Biochemist: The target is a DUF59 domain-containing protein from Bacteroidota: MIEPKSDIEKDILLALQQVFDPEIPVNIYELGLIYGLEVDKANNVLVTMTLTSPNCPAADQLVEDVKSAVEDVPKVADVDIKIVFEPEWSMKMMSEAALLELGML

The starting nanobody, numbered sequentially along its chain, is: QVQLQESGGGLVQAGGSLRLSCKASGITSRNVLRTWYRQAPGKERELVALIFPNGYTDTVDSVKGRFTISRDNVQNTVYLEMNNLKPEDTAVYYCNARDLDTKENYWGQGTQVTVSS

The predicted pose of the binder on its target:
Amino acid sequence: MIEPKSDIEKDILLALQQVFDPEIPVNIYELGLIYGLEVDKANNVLVTMTLTSPNCPAADQLVEDVKSAVEDVPKVADVDIKIVFEPEWSMKMMSEAALLELGML
Amino acid sequence: QVQLQESGGGLVQAGGSLRLSCKASGITSRNVLRTWYRQAPGKERELVALIFPNGYTDTVDSVKGRFTISRDNVQNTVYLEMNNLKPEDTAVYYCNARDLDTKENYWGQGTQVTVSS
Repeated sequence: MIEPKSDIEKDILLALQQVFDPEIPVNIYELGLIYGLEVDKANNVLVTMTLTSPNCPAADQLVEDVKSAVEDVPKVADVDIKIVFEPEWSMKMMSEAALLELGML
Repeated sequence: QVQLQESGGGLVQAGGSLRLSCKASGITSRNVLRTWYRQAPGKERELVALIFPNGYTDTVDSVKGRFTISRDNVQNTVYLEMNNLKPEDTAVYYCNARDLDTKENYWGQGTQVTVSS
């Protein structure tokens, strides 16, 4: 799980918790989809994230939802979303809260 | 009323294979997580494998490469293909269905798998 290093990063991570995977009903932060968060001195944001499957048909909508959620954070300038598939996502990346929500604990 | 019935368990020699089935009846939701658990004597029930509504599957490390979960939506049945079985795989295997909208859990009665050395 990524921990915030600044107030703006905290606000971005909170915004990401409002975005849900279209196929697994858990927010993308608790699901473990966020691999990196970078904010530069001009408050341009790069979110590095993955998908639960490389063939996810809803990937474009999810990326758009993430971008919109981060753009709505005060003081955020440009937002870019980078999709990666390494390391491959697995259920081990889910938080304890996600596991509880899915009835796996 | 939702009911789950496991079948396909039995006695098998180490290195052998079994295919477990879990037929569900009465499930009307499309948003259902299907899971296999197992419980060995004196141990807590543990997750083995899962399949999400979207078809994503995963297995725990101890069975990875040996066990495969799959689903037949027409028969409303979930399978666990178990290969290269080891004595430590001996347990009662339970299937679970979780409605991800209502958060209801349904359990089967279990099927015994015994792997002799």

Structural biologist: All structures and binding changes here are computed, not measured.

Biochemist: What comes of tyrosine in place of the nanobody's Leu50, with alanine in place of Arg98?

Structural biologist: Predicted affinity decreases sharply. Leu50, in CDR2, rests against the target's Met91 and Met104, while Arg98, in CDR3, hydrogen-bonds to the backbone of target Glu101 and Leu102. Alanine cannot make those bonds, but with no reliable pose, neither substitution can be singled out.

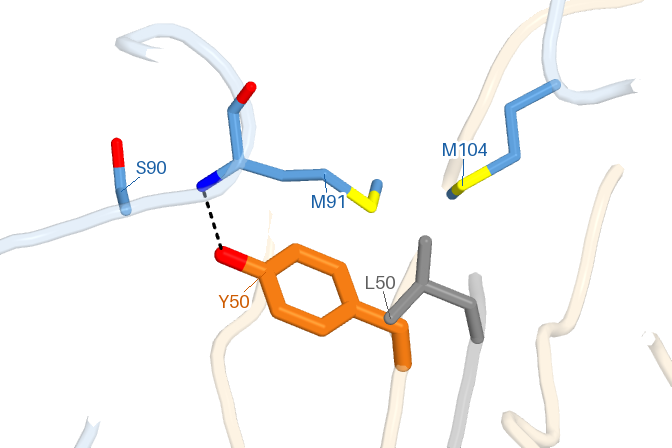
Tyrosine in place of Leu50 near Met91 and Met104, with the old side chain gray, the new orange and target residues blue. Each close-up shows one of several predicted models, with close polar atoms joined by dashes; some don't hold up in repeat predictions, and the text doesn't count them.

Biochemist: And threonine in place of both Leu33 and Asp58?

Structural biologist: The predicted effect is strongly negative. Leu33, in CDR1, only grazes the target, but Asp58, in CDR2, hydrogen-bonds to the backbone of its Met91. Threonine may not sustain that bond, though the variant's placement is uncertain.

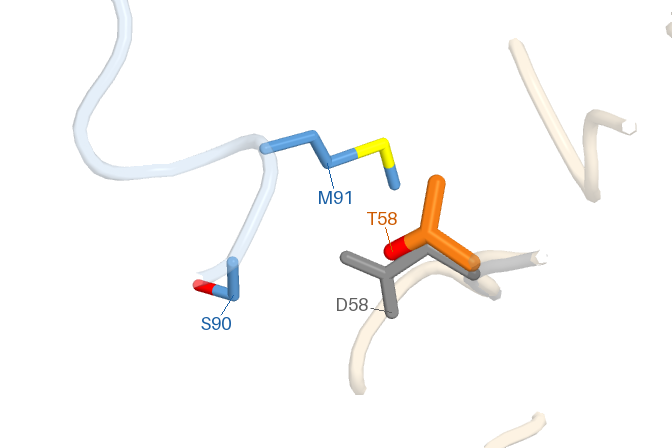
Threonine in place of Asp58, overlaid on the parent's pose beside target Ser90 and Met91.

Biochemist: Phenylalanine in place of Leu50, alone?

Structural biologist: Predicted affinity is essentially unchanged. The ring meets the same two target methionines, suggesting either hydrophobic side chain serves. The parent keeps leucine.

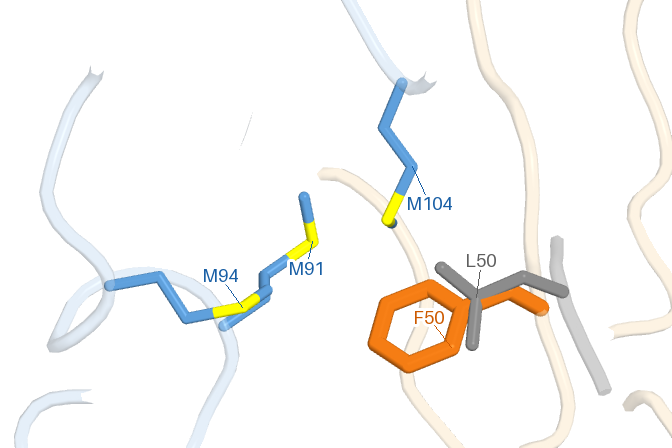
Phenylalanine in place of Leu50 among target Met91, Met94 and Met104.

Biochemist: What about arginine in place of both Tyr56 and Asp58?

Structural biologist: That is predicted to weaken binding greatly, and no dependable pose emerges. Tyr56, in CDR2, lies against the target's Trp89. Two positive charges may suit this greasy patch poorly, especially near target Lys92.

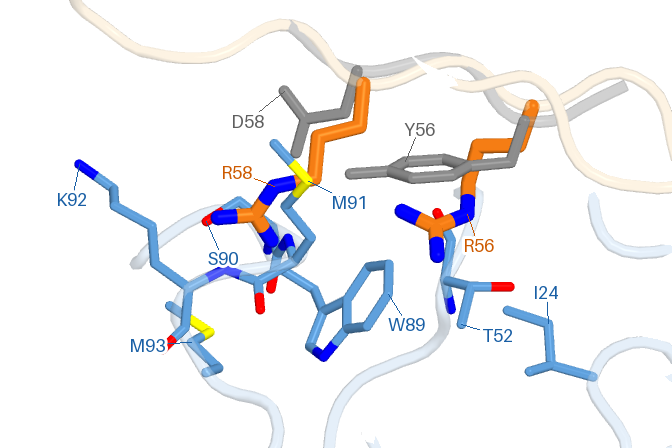
Arginine in place of Tyr56 and Asp58, overlaid on the parent's pose near target Trp89, Met91 and Lys92.

Biochemist: Asparagine in place of Leu33, with phenylalanine in place of Leu100?

Structural biologist: Predicted affinity decreases. Leu100, in CDR3, touches the target's Pro25, and Leu33 skirts its Leu102 and Met104. Polar asparagine may be unwelcome there, but the uncertain pose leaves the cause open.

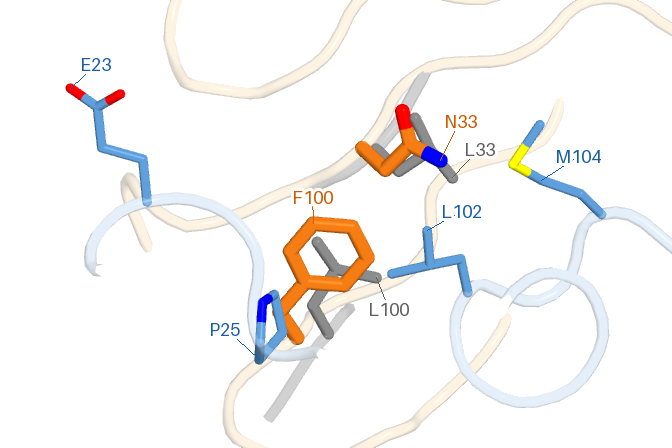
Asparagine in place of Leu33 and phenylalanine in place of Leu100, near target Pro25, Leu102 and Met104.

Biochemist: Tyrosine in place of Asp58, and serine in place of Lys103?

Structural biologist: The predicted effect is heavily negative, with no trustworthy pose. The pair removes both the aspartate that bonds to target Met91 and the CDR3 lysine that forms a salt bridge with target Glu101. Either loss could matter.

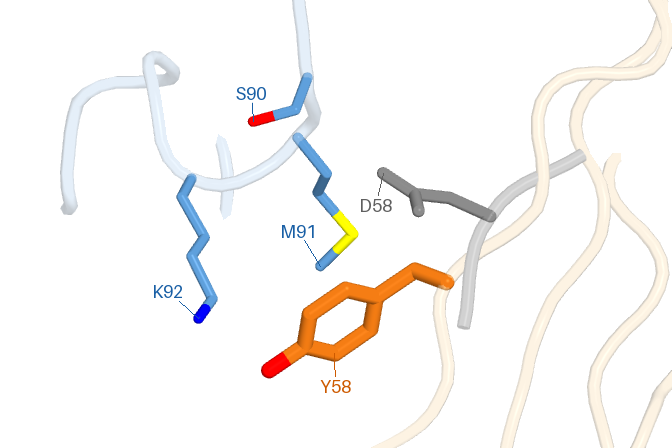
Tyrosine in place of Asp58 beside target Ser90, Met91 and Lys92.

Biochemist: How does leucine fare in place of both Phe52 and Arg98?

Structural biologist: Predicted affinity decreases steeply. Phe52, in CDR2, contacts the target's Ile24 and Leu102. Leucine offers less surface there and cannot reproduce Arg98's hydrogen bonds, though without a settled pose this is inference.

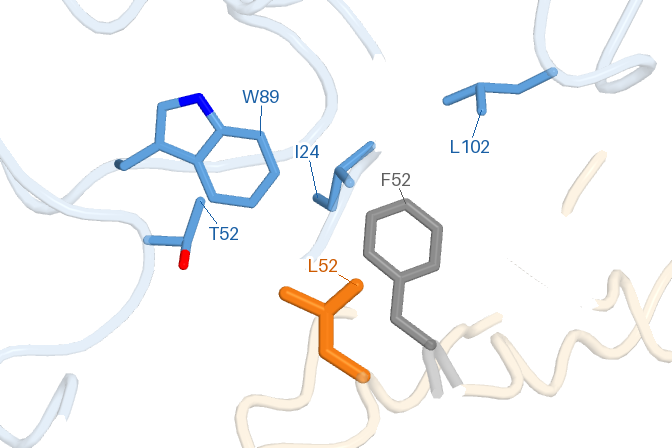
Leucine in place of Phe52 near target Ile24, Trp89 and Leu102.

Biochemist: Methionine in place of Tyr56?

Structural biologist: It is predicted to strengthen binding. Methionine keeps the contact with target Trp89 and adds Thr52, perhaps because a flexible chain fits better than a rigid ring. The nanobody's Asn54 and Asp58 gain hydrogen bonds to target Asp21 and Ser90, respectively, and its framework Leu47 reaches target Met104. This variant becomes the parent.

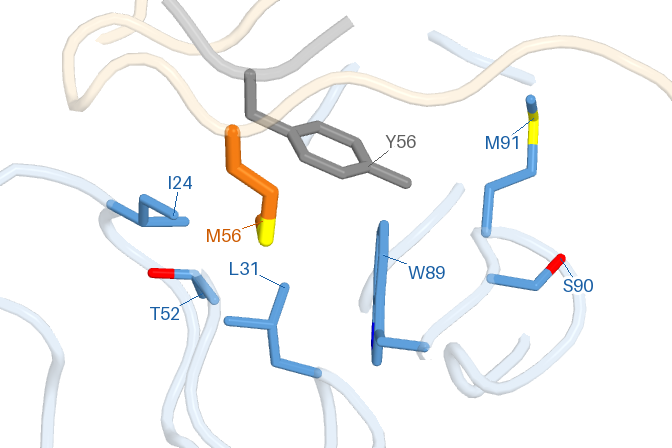
Methionine in place of Tyr56 near target Leu31, Thr52 and Trp89.

Biochemist: Methionine in place of Leu50, together with arginine in place of Asn54?

Structural biologist: A large decrease in affinity is predicted, without a credible pose. Asn54, in CDR2, hydrogen-bonds to the target's Asp21 and Glu23 and nestles against its Ile24. Arginine may be too long despite its complementary charge, but methionine could also contribute.

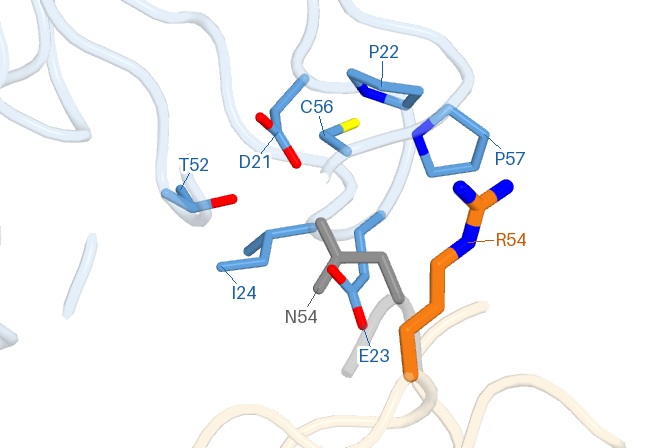
Arginine in place of Asn54 near target Asp21, Glu23 and Ile24.

Biochemist: Glutamate in place of Asn31, in CDR1?

Structural biologist: The predicted effect is about neutral. Glutamate leans on the target's Glu23, which asparagine only brushes, while the nanobody's Leu47 loses target Met104. Like charges may offset the added contact. The parent stays.

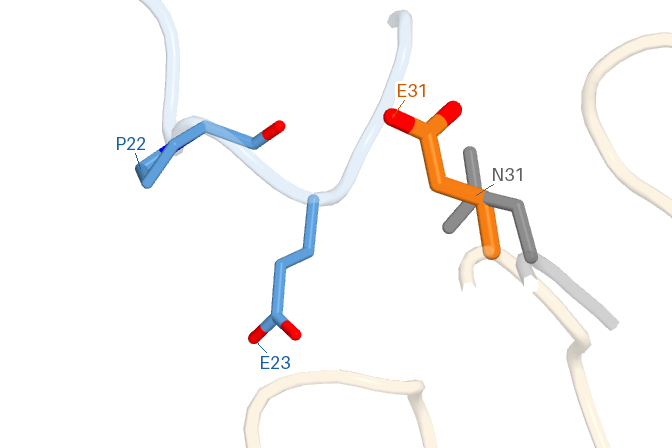
Glutamate in place of Asn31 beside target Pro22 and Glu23.

Biochemist: Methionine in place of Phe52, plus aspartate in place of Pro53?

Structural biologist: Together they are predicted to weaken binding severely. The ring against target Ile24 and Leu102 disappears, and an acid replaces a CDR2 proline close to target Glu23. Both are plausible costs, but the pose is too doubtful to tell.

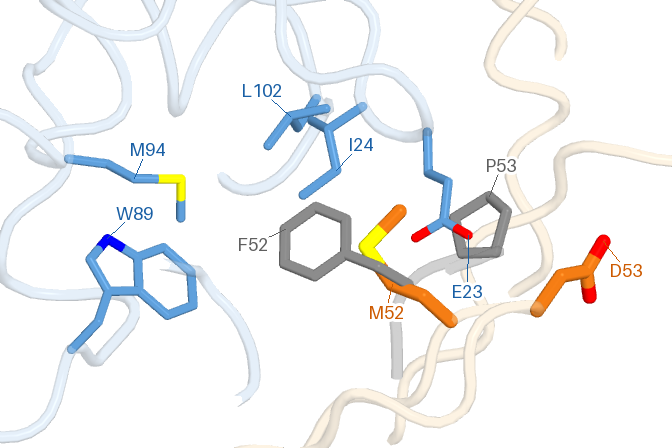
Methionine in place of Phe52 and aspartate in place of Pro53, near target Glu23, Ile24 and Leu102.

Biochemist: Valine in place of Arg98, by itself?

Structural biologist: Predicted affinity decreases. Arginine bonds to the target's backbone and lies along its Leu102 and Gly103, whereas valine scarcely reaches Leu102. It seems too short to cover this stretch.

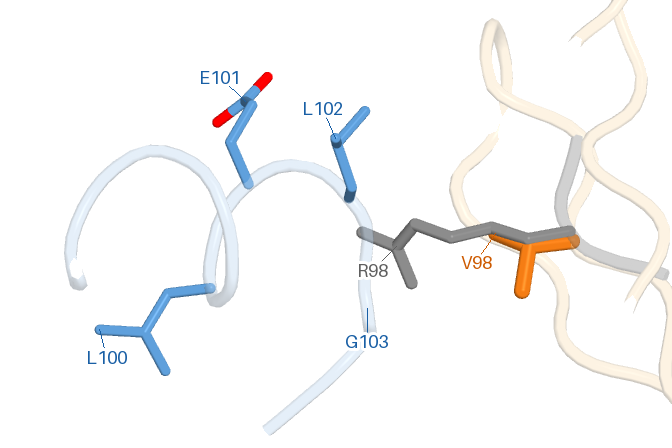
Valine in place of Arg98 facing target Glu101, Leu102 and Gly103.

Biochemist: Serine in place of Thr57, with phenylalanine in place of Leu100?

Structural biologist: The predicted effect is positive, and both enter the parent. Serine, in CDR2, only skims target Trp89, as threonine does. Phenylalanine keeps leucine's contacts with target Pro25 and Leu102, and framework Val60 now meets target Met91. The ring may cover its patch better, but these contacts don't settle which substitution helps. They do leave Asn33 the likelier cause of the earlier predicted decrease with Phe100.

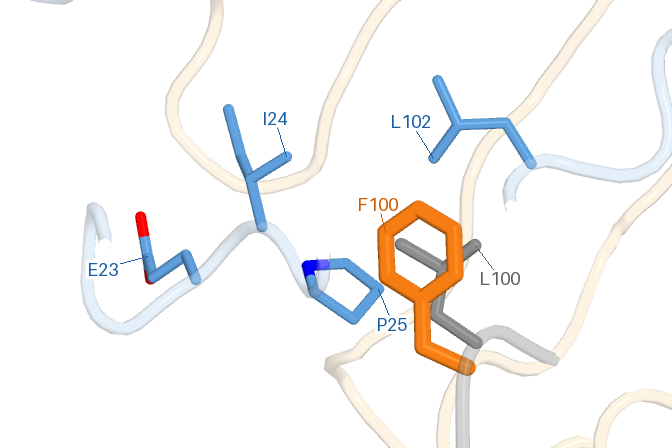
Phenylalanine in place of Leu100 near target Pro25 and Leu102.

Biochemist: Phenylalanine in place of Leu33, and tyrosine in place of Phe52?

Structural biologist: Predicted affinity decreases markedly, and the pose becomes unreliable. In this parent Leu33 sits against target Met104, and Phe52 against target Ile24 and Leu102. Extra bulk or a buried hydroxyl might disturb that hydrophobic cluster.

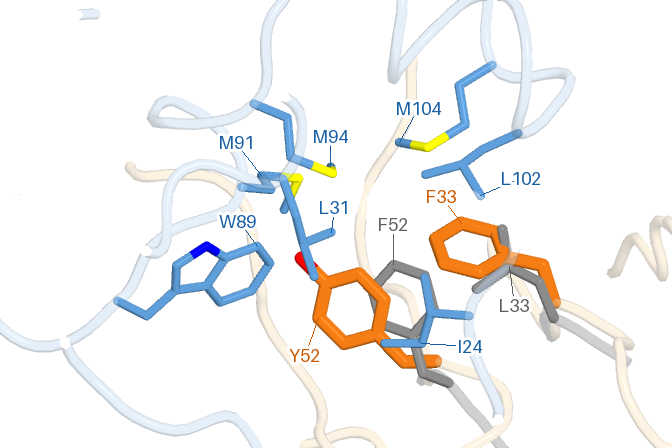
Phenylalanine in place of Leu33 and tyrosine in place of Phe52, overlaid on the parent's pose near target Ile24, Leu102 and Met104.

Biochemist: Serine in place of Thr28, with phenylalanine in place of Arg98?

Structural biologist: Predicted affinity increases, and both are carried forward. Position 28, in CDR1, makes no lasting target contact either way. Phenylalanine gives up arginine's hydrogen bond but spreads across target Glu101, Leu102 and Gly103, so broad coverage may matter more than that bond. The nanobody's Arg30 gains a salt bridge to target Glu23 and its Asn105 bonds to the target's Gly103 backbone, although Val60 loses its contact. Neither substitution is tested alone.

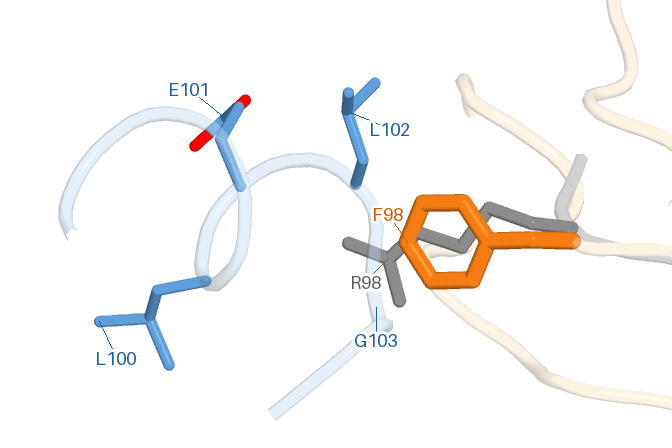
Phenylalanine in place of Arg98 beside target Glu101, Leu102 and Gly103.

Biochemist: Leucine in place of Phe98, and isoleucine in place of Phe100?

Structural biologist: The pair is predicted to weaken binding substantially. Leucine retains only target Leu102, isoleucine only target Pro25, and Asn105's backbone bond to the target goes. New contacts from the nanobody's Leu33, Asn54 and Met56 apparently cannot make up for the rings.

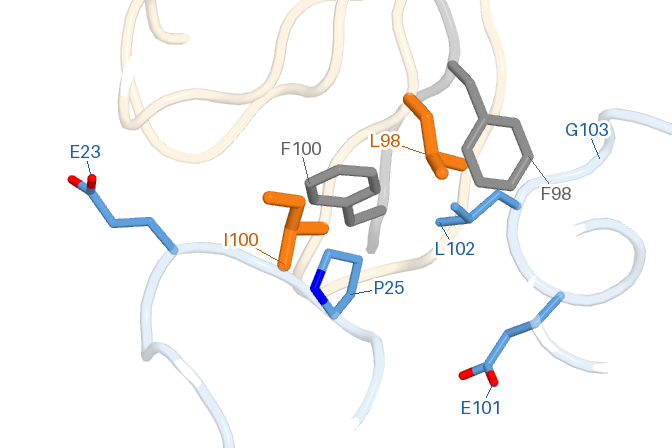
Leucine in place of Phe98 and isoleucine in place of Phe100, near target Pro25, Leu102 and Gly103.

Biochemist: Which design is best overall?

Structural biologist: The one carrying Ser28, Met56, Ser57, Phe98 and Phe100, with a confident modelled interface and far higher predicted affinity than the start: QVQLQESGGGLVQAGGSLRLSCKASGISSRNVLRTWYRQAPGKERELVALIFPNGMSDTVDSVKGRFTISRDNVQNTVYLEMNNLKPEDTAVYYCNAFDFDTKENYWGQGTQVTVSS

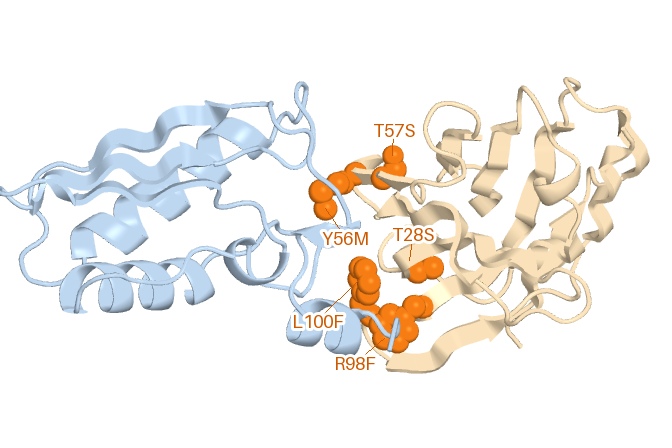
The whole final complex, target pale blue and nanobody pale orange, with substituted side chains as orange spheres.

Biochemist: So what does this target want from a binder?

Structural biologist: The predictions favor broad hydrophobic coverage: phenylalanines at nanobody positions 52, 98 and 100 over the target's Ile24, Pro25 and Glu101 to Gly103, flexible methionine at 56 by its Trp89, and leucine or phenylalanine at 50 against its Met91 and Met104. Polar partners surround these, with the nanobody's Asn54 and Asp58 supplying hydrogen bonds, and its Arg30, Asp61 and Lys103 pairing with target Glu23, Lys92 and Glu101, respectively.

They disfavor short side chains at 98. Replacing Leu33, Phe52, Asn54 or Asp58 also looks risky, although that evidence comes entirely from paired substitutions.